The target was phosphoglycolate phosphatase from Bacillota, and the binder was a 69-residue minibinder.

Target sequence: MKFKAIVFDIDGCLIDSAPNLIKTLGRAILDTGGGNYGEESLRGALGLSAKAAAGLFDVPDWEQTHRKWCEYYEPLIPENKPFDGIIPLLKELKSRGYLLGVATSQDRWMTEVQFPSYPVAPYFDLIVCADDVNKPKPAGDPLLFCAERFGIRPSEILFIGDAPYDMQCAKAAGAMGALALWGTPNRDIPADYYPETPMDVLGILDEEVVSQKAKRKASKSKSDAVEKRRTERELSI

Starting binder sequence: MSEREKIMKDIIKALEELEKTIDDPETKAMFERSFKAFKRLVKEADLKDDEMFDELIRMARFMVRKFGQ

The two are predicted to dock like this:
Amino acid sequence: MKFKAIVFDIDGCLIDSAPNLIKTLGRAILDTGGGNYGEESLRGALGLSAKAAAGLFDVPDWEQTHRKWCEYYEPLIPENKPFDGIIPLLKELKSRGYLLGVATSQDRWMTEVQFPSYPVAPYFDLIVCADDVNKPKPAGDPLLFCAERFGIRPSEILFIGDAPYDMQCAKAAGAMGALALWGTPNRDIPADYYPETPMDVLGILDEEVVSQKAKRKASKSKSDAVEKRRTERELSI
Amino acid sequence: MSEREKIMKDIIKALEELEKTIDDPETKAMFERSFKAFKRLVKEADLKDDEMFDELIRMARFMVRKFGQ
Repeated sequence: MKFKAIVFDIDGCLIDSAPNLIKTLGRAILDTGGGNYGEESLRGALGLSAKAAAGLFDVPDWEQTHRKWCEYYEPLIPENKPFDGIIPLLKELKSRGYLLGVATSQDRWMTEVQFPSYPVAPYFDLIVCADDVNKPKPAGDPLLFCAERFGIRPSEILFIGDAPYDMQCAKAAGAMGALALWGTPNRDIPADYYPETPMDVLGILDEEVVSQKAKRKASKSKSDAVEKRRTERELSI
Repeated sequence: MSEREKIMKDIIKALEELEKTIDDPETKAMFERSFKAFKRLVKEADLKDDEMFDELIRMARFMVRKFGQ
């Protein structure tokens, strides 16, 4: 198989944090002198910089709003659940013998308590937090760390995440990146694959297996390697 | 025993009592994994460090909120 390990981000990929982030952002804006914004506007803002968010929302002091948002959100973190399809995906990946890892931008301390509390936790062989590496995402270091610990090449990793820095991390490590469209509406983020649902990841893996079998079959039908090599060079793929 | 060490001992005892209230085996396994990590972190932490102590308190609150009433 081309891939030997599948590595995931937590928030926006394994765990659906957006409902509680949106709910608490809307409340924080209202409580700090802002207006009432619709769910789509709030969801779209989750990826914005502080400056862009300050310009988008009519609040007197975005720093105050942000502090309230964190205050309102923290108690709701325990309610966040895996995306639909994640558990079936993890079961299938495990049964196929893939190594399973996590690469998160979160610090290790709180993660060491939070992540084991999720139903996804038993499926994972390795968890890499931001302070486990010298350079966190978007640098490739988290996936290089995974590759070393798994004893594989970085090119044998498929990294699944929902943010530009996840796809940049995969590219920087020499791994392949799959943009988790179930976690982000932003289809413009450059990635190697664009699964619509968690189960679509299996389709990516199945196509790689079929493609490798087709390549071996074509190579076998060319029993005279000397003449077939000249033909392959002419086709240039 | 310092005041913060007594607080952590009391928190651990309270979490042990919470564990006894969890009937669902899957939920209990989730609790036990987090609780094991928490107990290890309490042993490793410098409780005189305000940031470390505050973080341990947040971890305990997380477990109570997730697995409590």

The site on the target comprised a helical stretch from Glu74 to Pro78 and a run of helix and loop from Asp107 to Pro122. The binder met it mainly with its second and third helices. Each design was made from the best one so far, the incumbent, and compared with it. All structures and outcomes below were predicted by a structural model and, though plausible, were not verified by measurement.

## Design 1: Glu55Met

Glu55, in the binder's third helix, lay against the target's Trp109. Replacing it with methionine was computed to be favorable, and the design became the incumbent. Met55 kept the contact, and binder Arg58 gained a salt bridge with target Glu74. Shedding a negative charge beside the indole ring, on a fairly acidic part of the target, probably helped.

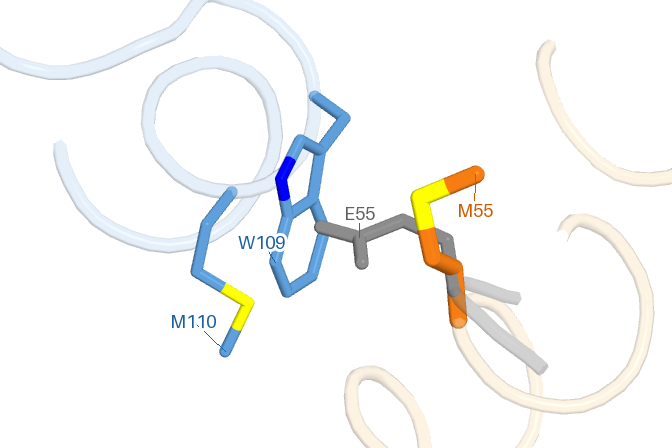
Glu55Met beside Trp109 and Met110, with the old side chain gray, the new one orange and target residues blue. Dashes in these pictures mark polar contacts in a single prediction; the text follows the consensus of the predictions, so the two can differ.

## Design 2: Arg33Ala and Met59Lys

Arg33, in the second helix, hydrogen-bonded to the target backbone at Pro116 and Tyr118 and rested on Pro116 and Pro122. Met59, in the third, touched target Trp109, Met110 and Val113. The pair was a large predicted loss, and no reliable complex emerged. Losing the hydrogen bonds or placing a charge on a nonpolar patch could each have been responsible.

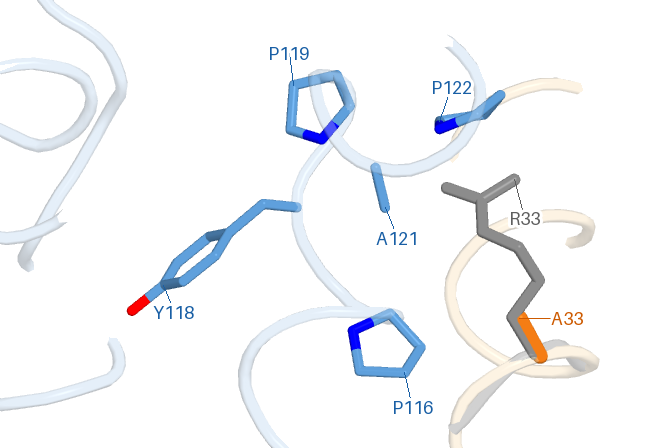
Arg33Ala, overlaid on the earlier pose, near target Pro116, Tyr118 and Pro122.

## Design 3: Ser34Ala

Ser34, in the second helix, touched target Val113 and hydrogen-bonded to the backbone of Val113 and Ser117. The alanine variant was expected to be a weaker binder. Ala34 only leaned on Ser117, although binder Leu41 gained contact with target Glu112. In this setting, the hydroxyl's hydrogen bonds apparently went uncompensated.

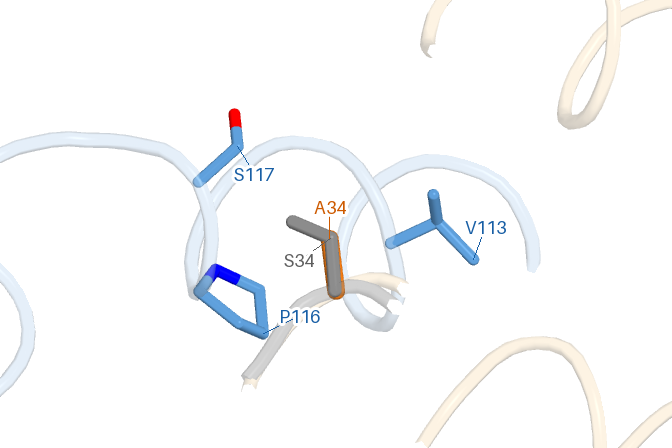
Ser34Ala beside target Val113, Pro116 and Ser117.

## Design 4: Arg40Asn and Lys66Asn

Arg40, in the second helix, formed a salt bridge with target Glu112, while Lys66, in the third, touched Pro78 and Ser117. Together the changes were expected to hurt badly. Asn40 made no lasting contact, and Asn66 reached only Pro78. Binder Ala37 picked up Pro116, but Met30 lost Tyr118 and Pro119, and Ser34 lost its hydrogen bond to Ser117. Short, neutral amides probably lacked the reach and charge of the original residues.

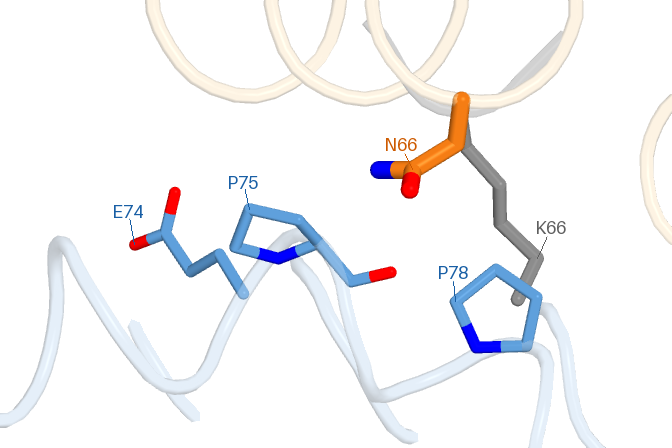
Lys66Asn near target Glu74, Pro75 and Pro78, with the old binder overlaid on the new pose.

## Design 5: Leu41Ile, Arg58His, Arg65Lys and Phe67Leu

Leu41, in the second helix, grazed target Trp109, Glu112 and Val113. In the third helix, Arg58 paired with Glu74, Arg65 touched Pro75, and Phe67 touched Ser117. The combination was computed to be strongly unfavorable, and its placement on the target was uncertain. Histidine, shorter and mostly uncharged, was unlikely to sustain the salt bridge, but no single change could be blamed.

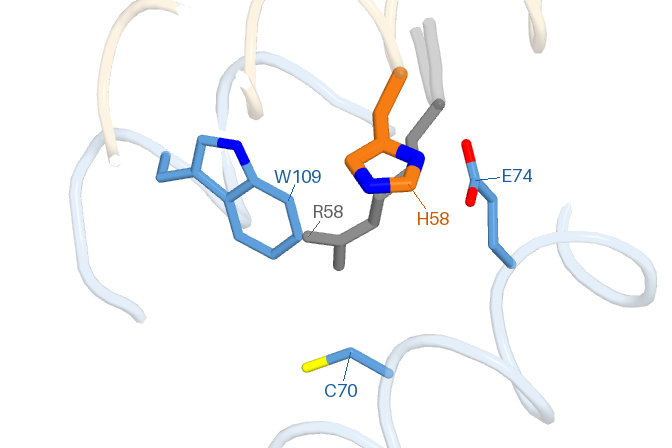
Arg58His near target Cys70, Glu74 and Trp109.

## Design 6: Glu26Val and Arg58Tyr

Glu26, in the second helix, made only glancing contact with target Pro119, and Arg58 held the salt bridge to Glu74. This design was expected to be a much weaker binder and yielded no dependable pose. Tyrosine could not supply the positive charge, and valine is a poor helix former, so either might have contributed.

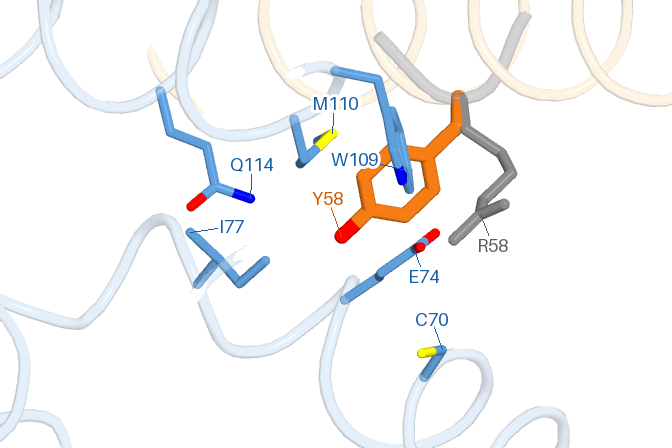
Arg58Tyr, overlaid on the earlier pose, near target Glu74, Ile77 and Trp109.

## Design 7: Glu44Lys

Glu44, in the binder's second helix, had no consistent contact with the target. Reversing its charge produced a large predicted loss, with no well-defined complex. The contacts did not explain this result.

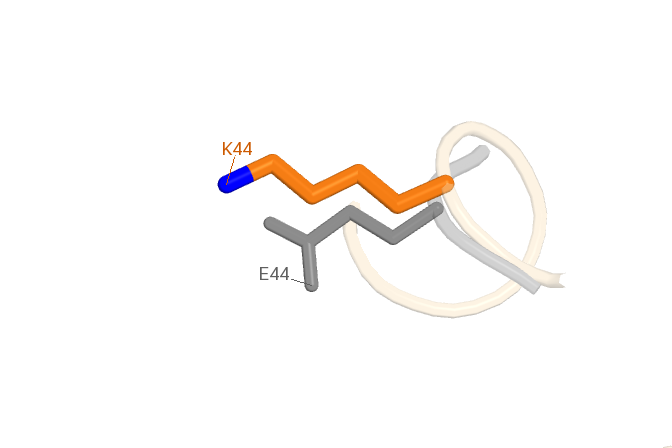
Glu44Lys, overlaid on the earlier pose, with no target residue near enough to draw.

## Design 8: Ala37Gly and Met59Leu

Ala37, in the second helix, brushed target Glu112 and Val113, and Met59 lay against Trp109, Met110 and Val113. The pair was expected to help, and both changes were carried forward. Gly37 remained marginal, while Leu59 kept Trp109 and Val113 but not Met110. Binder Leu41 gained contact with Glu112, and Lys66 gained a hydrogen bond to the backbone of Ser117. More compact residues may have let the helices settle closer, though neither change was tested alone.

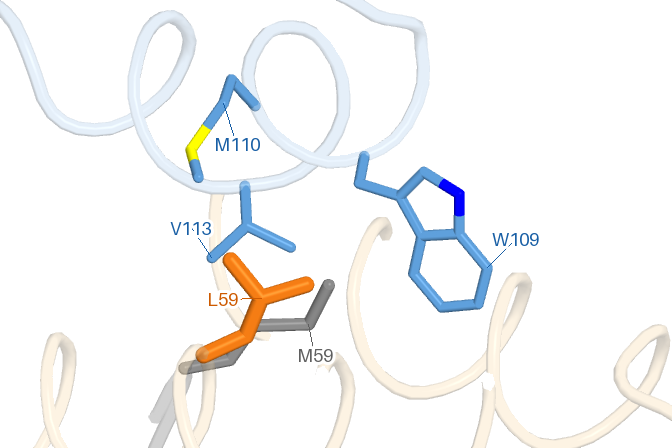
Met59Leu beside target Trp109, Met110 and Val113.

## Design 9: Met52Asn

Met52, in the third helix, rested on target Trp109. Asparagine here was computed to be highly unfavorable, and the binder could not be placed with confidence. This incumbent may have relied on methionine's nonpolar contact with the ring, which need not reflect a fixed requirement of the position.

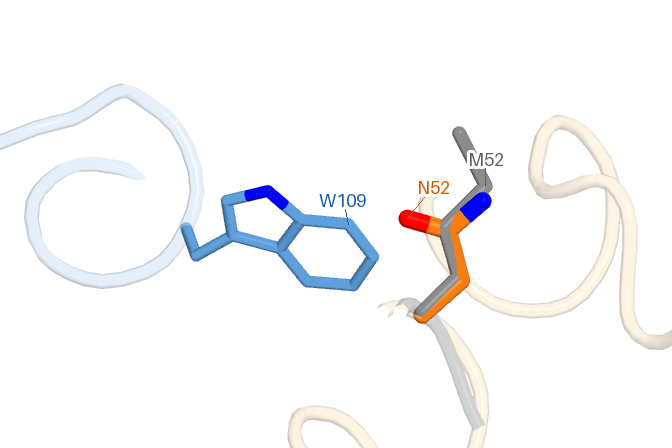
Met52Asn, overlaid on the earlier pose, beside target Trp109.

## Design 10: Arg40Ala and Phe62Leu

Arg40 paired with target Glu112. Phe62, in the third helix, bridged both parts of the site, touching Ile77, Pro78, Val113, Gln114 and Ser117. The changes were expected to hurt severely, and no trustworthy pose resulted. Alanine could not form the salt bridge, and leucine probably filled less of the space between the target helices; their effects could not be separated.

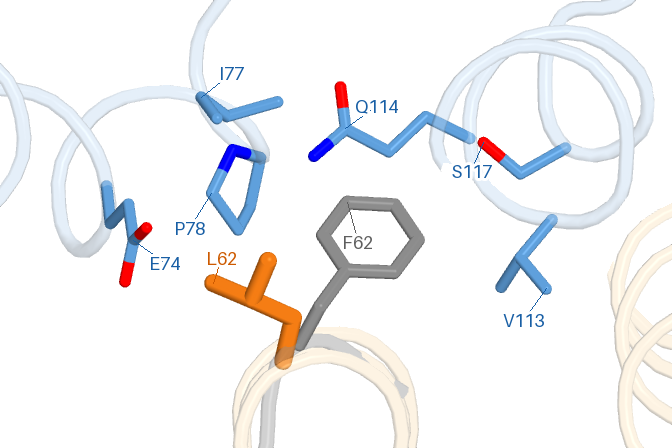
Phe62Leu, overlaid on the earlier pose, among target Ile77, Pro78, Val113, Gln114 and Ser117.

## Design 11: Met63Ala

Met63, in the third helix, touched target Val113. Trimming it to alanine gave a large predicted loss. Ala63 no longer held the target, and binder Ser34 lost both its side-by-side contact with Val113 and its hydrogen bond to Ser117. Methionine's bulk therefore seemed to support the neighboring helix as well as cover Val113.

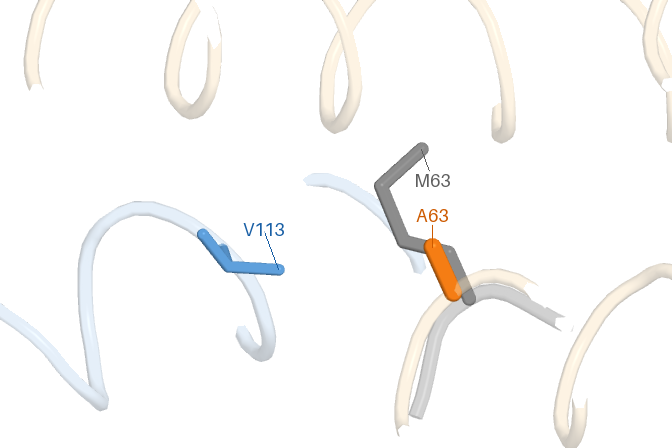
Met63Ala beside target Val113.

## Design 12: Phe62Ile and Arg65His

Phe62 spanned the target surface from Ile77 and Pro78 to Val113, Gln114 and Ser117, and Arg65 lay on Pro75. The variant was expected to be a far weaker binder. Ile62 touched only Glu74 and Ile77, His65 touched Glu74 and Pro75, and binder Lys66 lost Pro78. Isoleucine's failure to reach across the site was a plausible cause, although histidine may have shared in it.

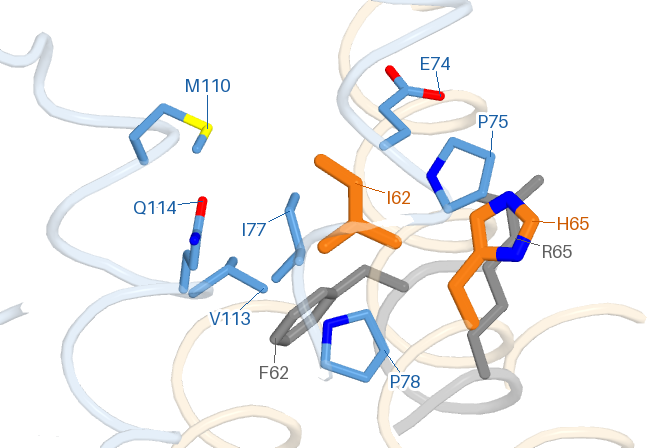
Phe62Ile and Arg65His near target Glu74, Pro75, Ile77, Pro78 and Val113.

## Design 13: Met55Lys

Met55, in the third helix, lay against target Trp109. Lysine in its place was a predicted gain and was retained. Lys55 kept the ring contact and added a salt bridge with target Asp107. Binder Arg58 gained close contact with Glu74, while Lys66 lost its hydrogen bond to Ser117. The progression from glutamate through methionine to lysine suggested a preference for a long chain with a positive tip near Asp107.

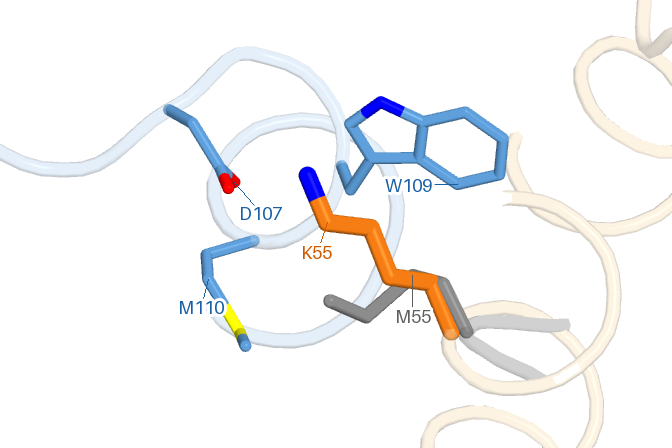
Met55Lys beside target Asp107, Trp109 and Met110.

## Design 14: Met30Gln, Ser34Ala, Met52Asn and Gly68Ala

In the second helix, Met30 touched target Ser117 and Pro119, and Ser34 touched Val113 and hydrogen-bonded to the backbone there and at Ser117. Met52 rested on Trp109, and Gly68, in the terminal loop, made no persistent contact. The result was expected to be a stronger binder and became the incumbent.

Gln30 kept only Ser117, Ala34 fitted against Val113 and Ser117, and Asn52 stayed on Trp109, which binder Ala45 now also touched. Ser34Ala and Met52Asn had each been predicted losses alone, so their effects apparently depended on the surrounding sequence. The contacts did not reveal which change produced the gain.

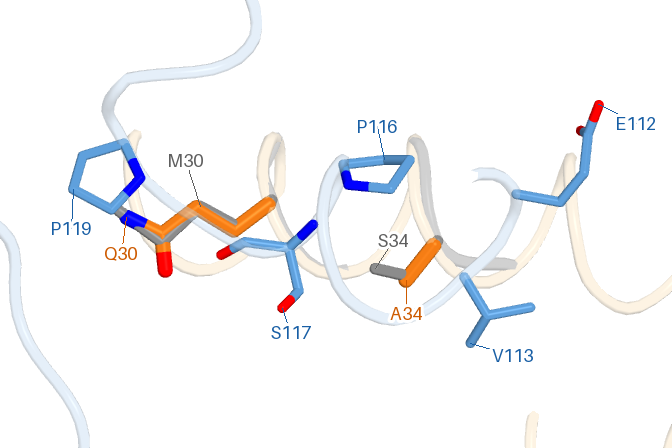
Ser34Ala and Met30Gln near target Val113, Pro116, Ser117 and Pro119.

## Design 15: Arg33Leu

Arg33 still hydrogen-bonded to the target backbone at Pro116 and Tyr118 and rested on Pro116 and Pro122. Leucine was computed to be strongly unfavorable. It kept only the nonpolar contact with Pro116. This isolated change suggested that arginine's reach and hydrogen-bond donors were important at this edge of the site.

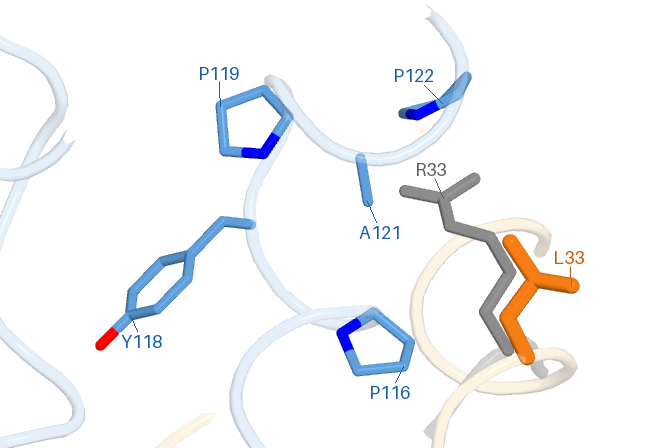
Arg33Leu near target Pro116, Tyr118 and Pro122.

## Design 16: Arg33Met, Asn52Met, Leu56Met and Phe62Leu

Arg33 bonded to the target backbone at Pro116 and Tyr118. In the third helix, Asn52 and Leu56 touched Trp109, and Phe62 bridged the two target helices. The set was a large predicted loss and gave no credible complex. Removing both the arginine's hydrogen bonds and the aromatic ring was a likely explanation, but the individual effects remained unresolved.

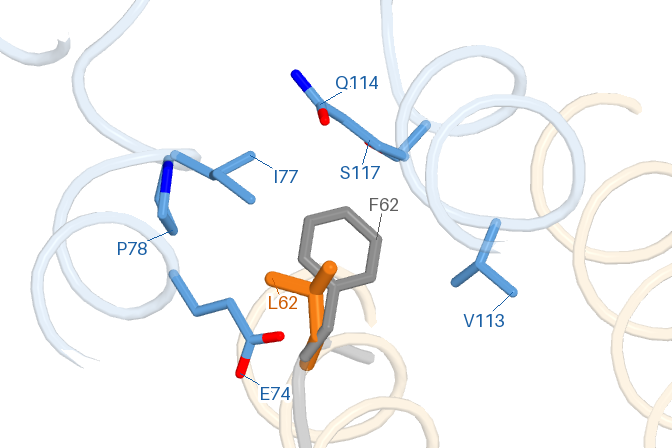
Phe62Leu among target Ile77, Pro78, Val113, Gln114 and Ser117.

## The final design and the target's preferences

Design 14 was the best overall and was expected to be a much stronger binder than the start, with a confidently modelled interface. It carried Met30Gln, Ser34Ala, Ala37Gly, Met52Asn, Glu55Lys, Met59Leu and Gly68Ala.

Final binder sequence: MSEREKIMKDIIKALEELEKTIDDPETKAQFERAFKGFKRLVKEADLKDDENFDKLIRLARFMVRKFAQ

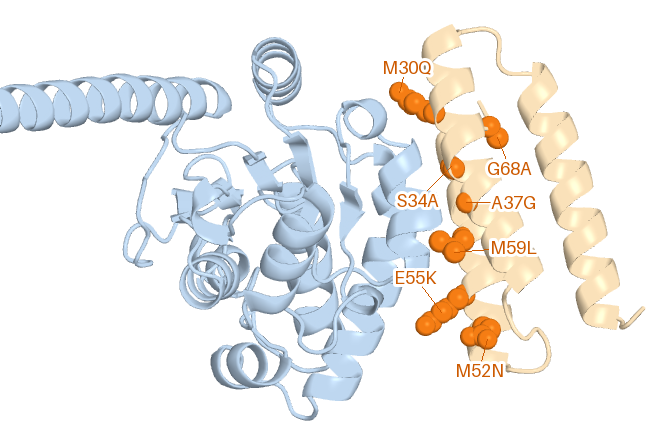
The final complex, with the target pale blue, the binder pale orange and side chains that differ from the start as orange spheres.

The predictions favored a nonpolar center on the binder: Met63 over target Val113, Leu59 across Val113 and Trp109, Leu41 and Leu56 beside Trp109, and the ring of Phe62 between the target helices. Around it they favored long, positive side chains, with Arg33 bonding to the backbone at Pro116 and Tyr118, Arg40 pairing with Glu112, and Arg58 pairing with Glu74. Lysine was the best residue tried at position 55, although its salt bridge to Asp107 did not persist in the final model. Small residues were accommodated at 34 and 37, but the choices at 34 and 52 depended on context.

The predictions argued most directly against shrinking Met63, replacing Arg33 with a nonpolar residue, or making Glu44 positive despite its lack of steady target contact. They also disfavored every design that gave up Arg40, Arg58 or Phe62, though those changes always came with others.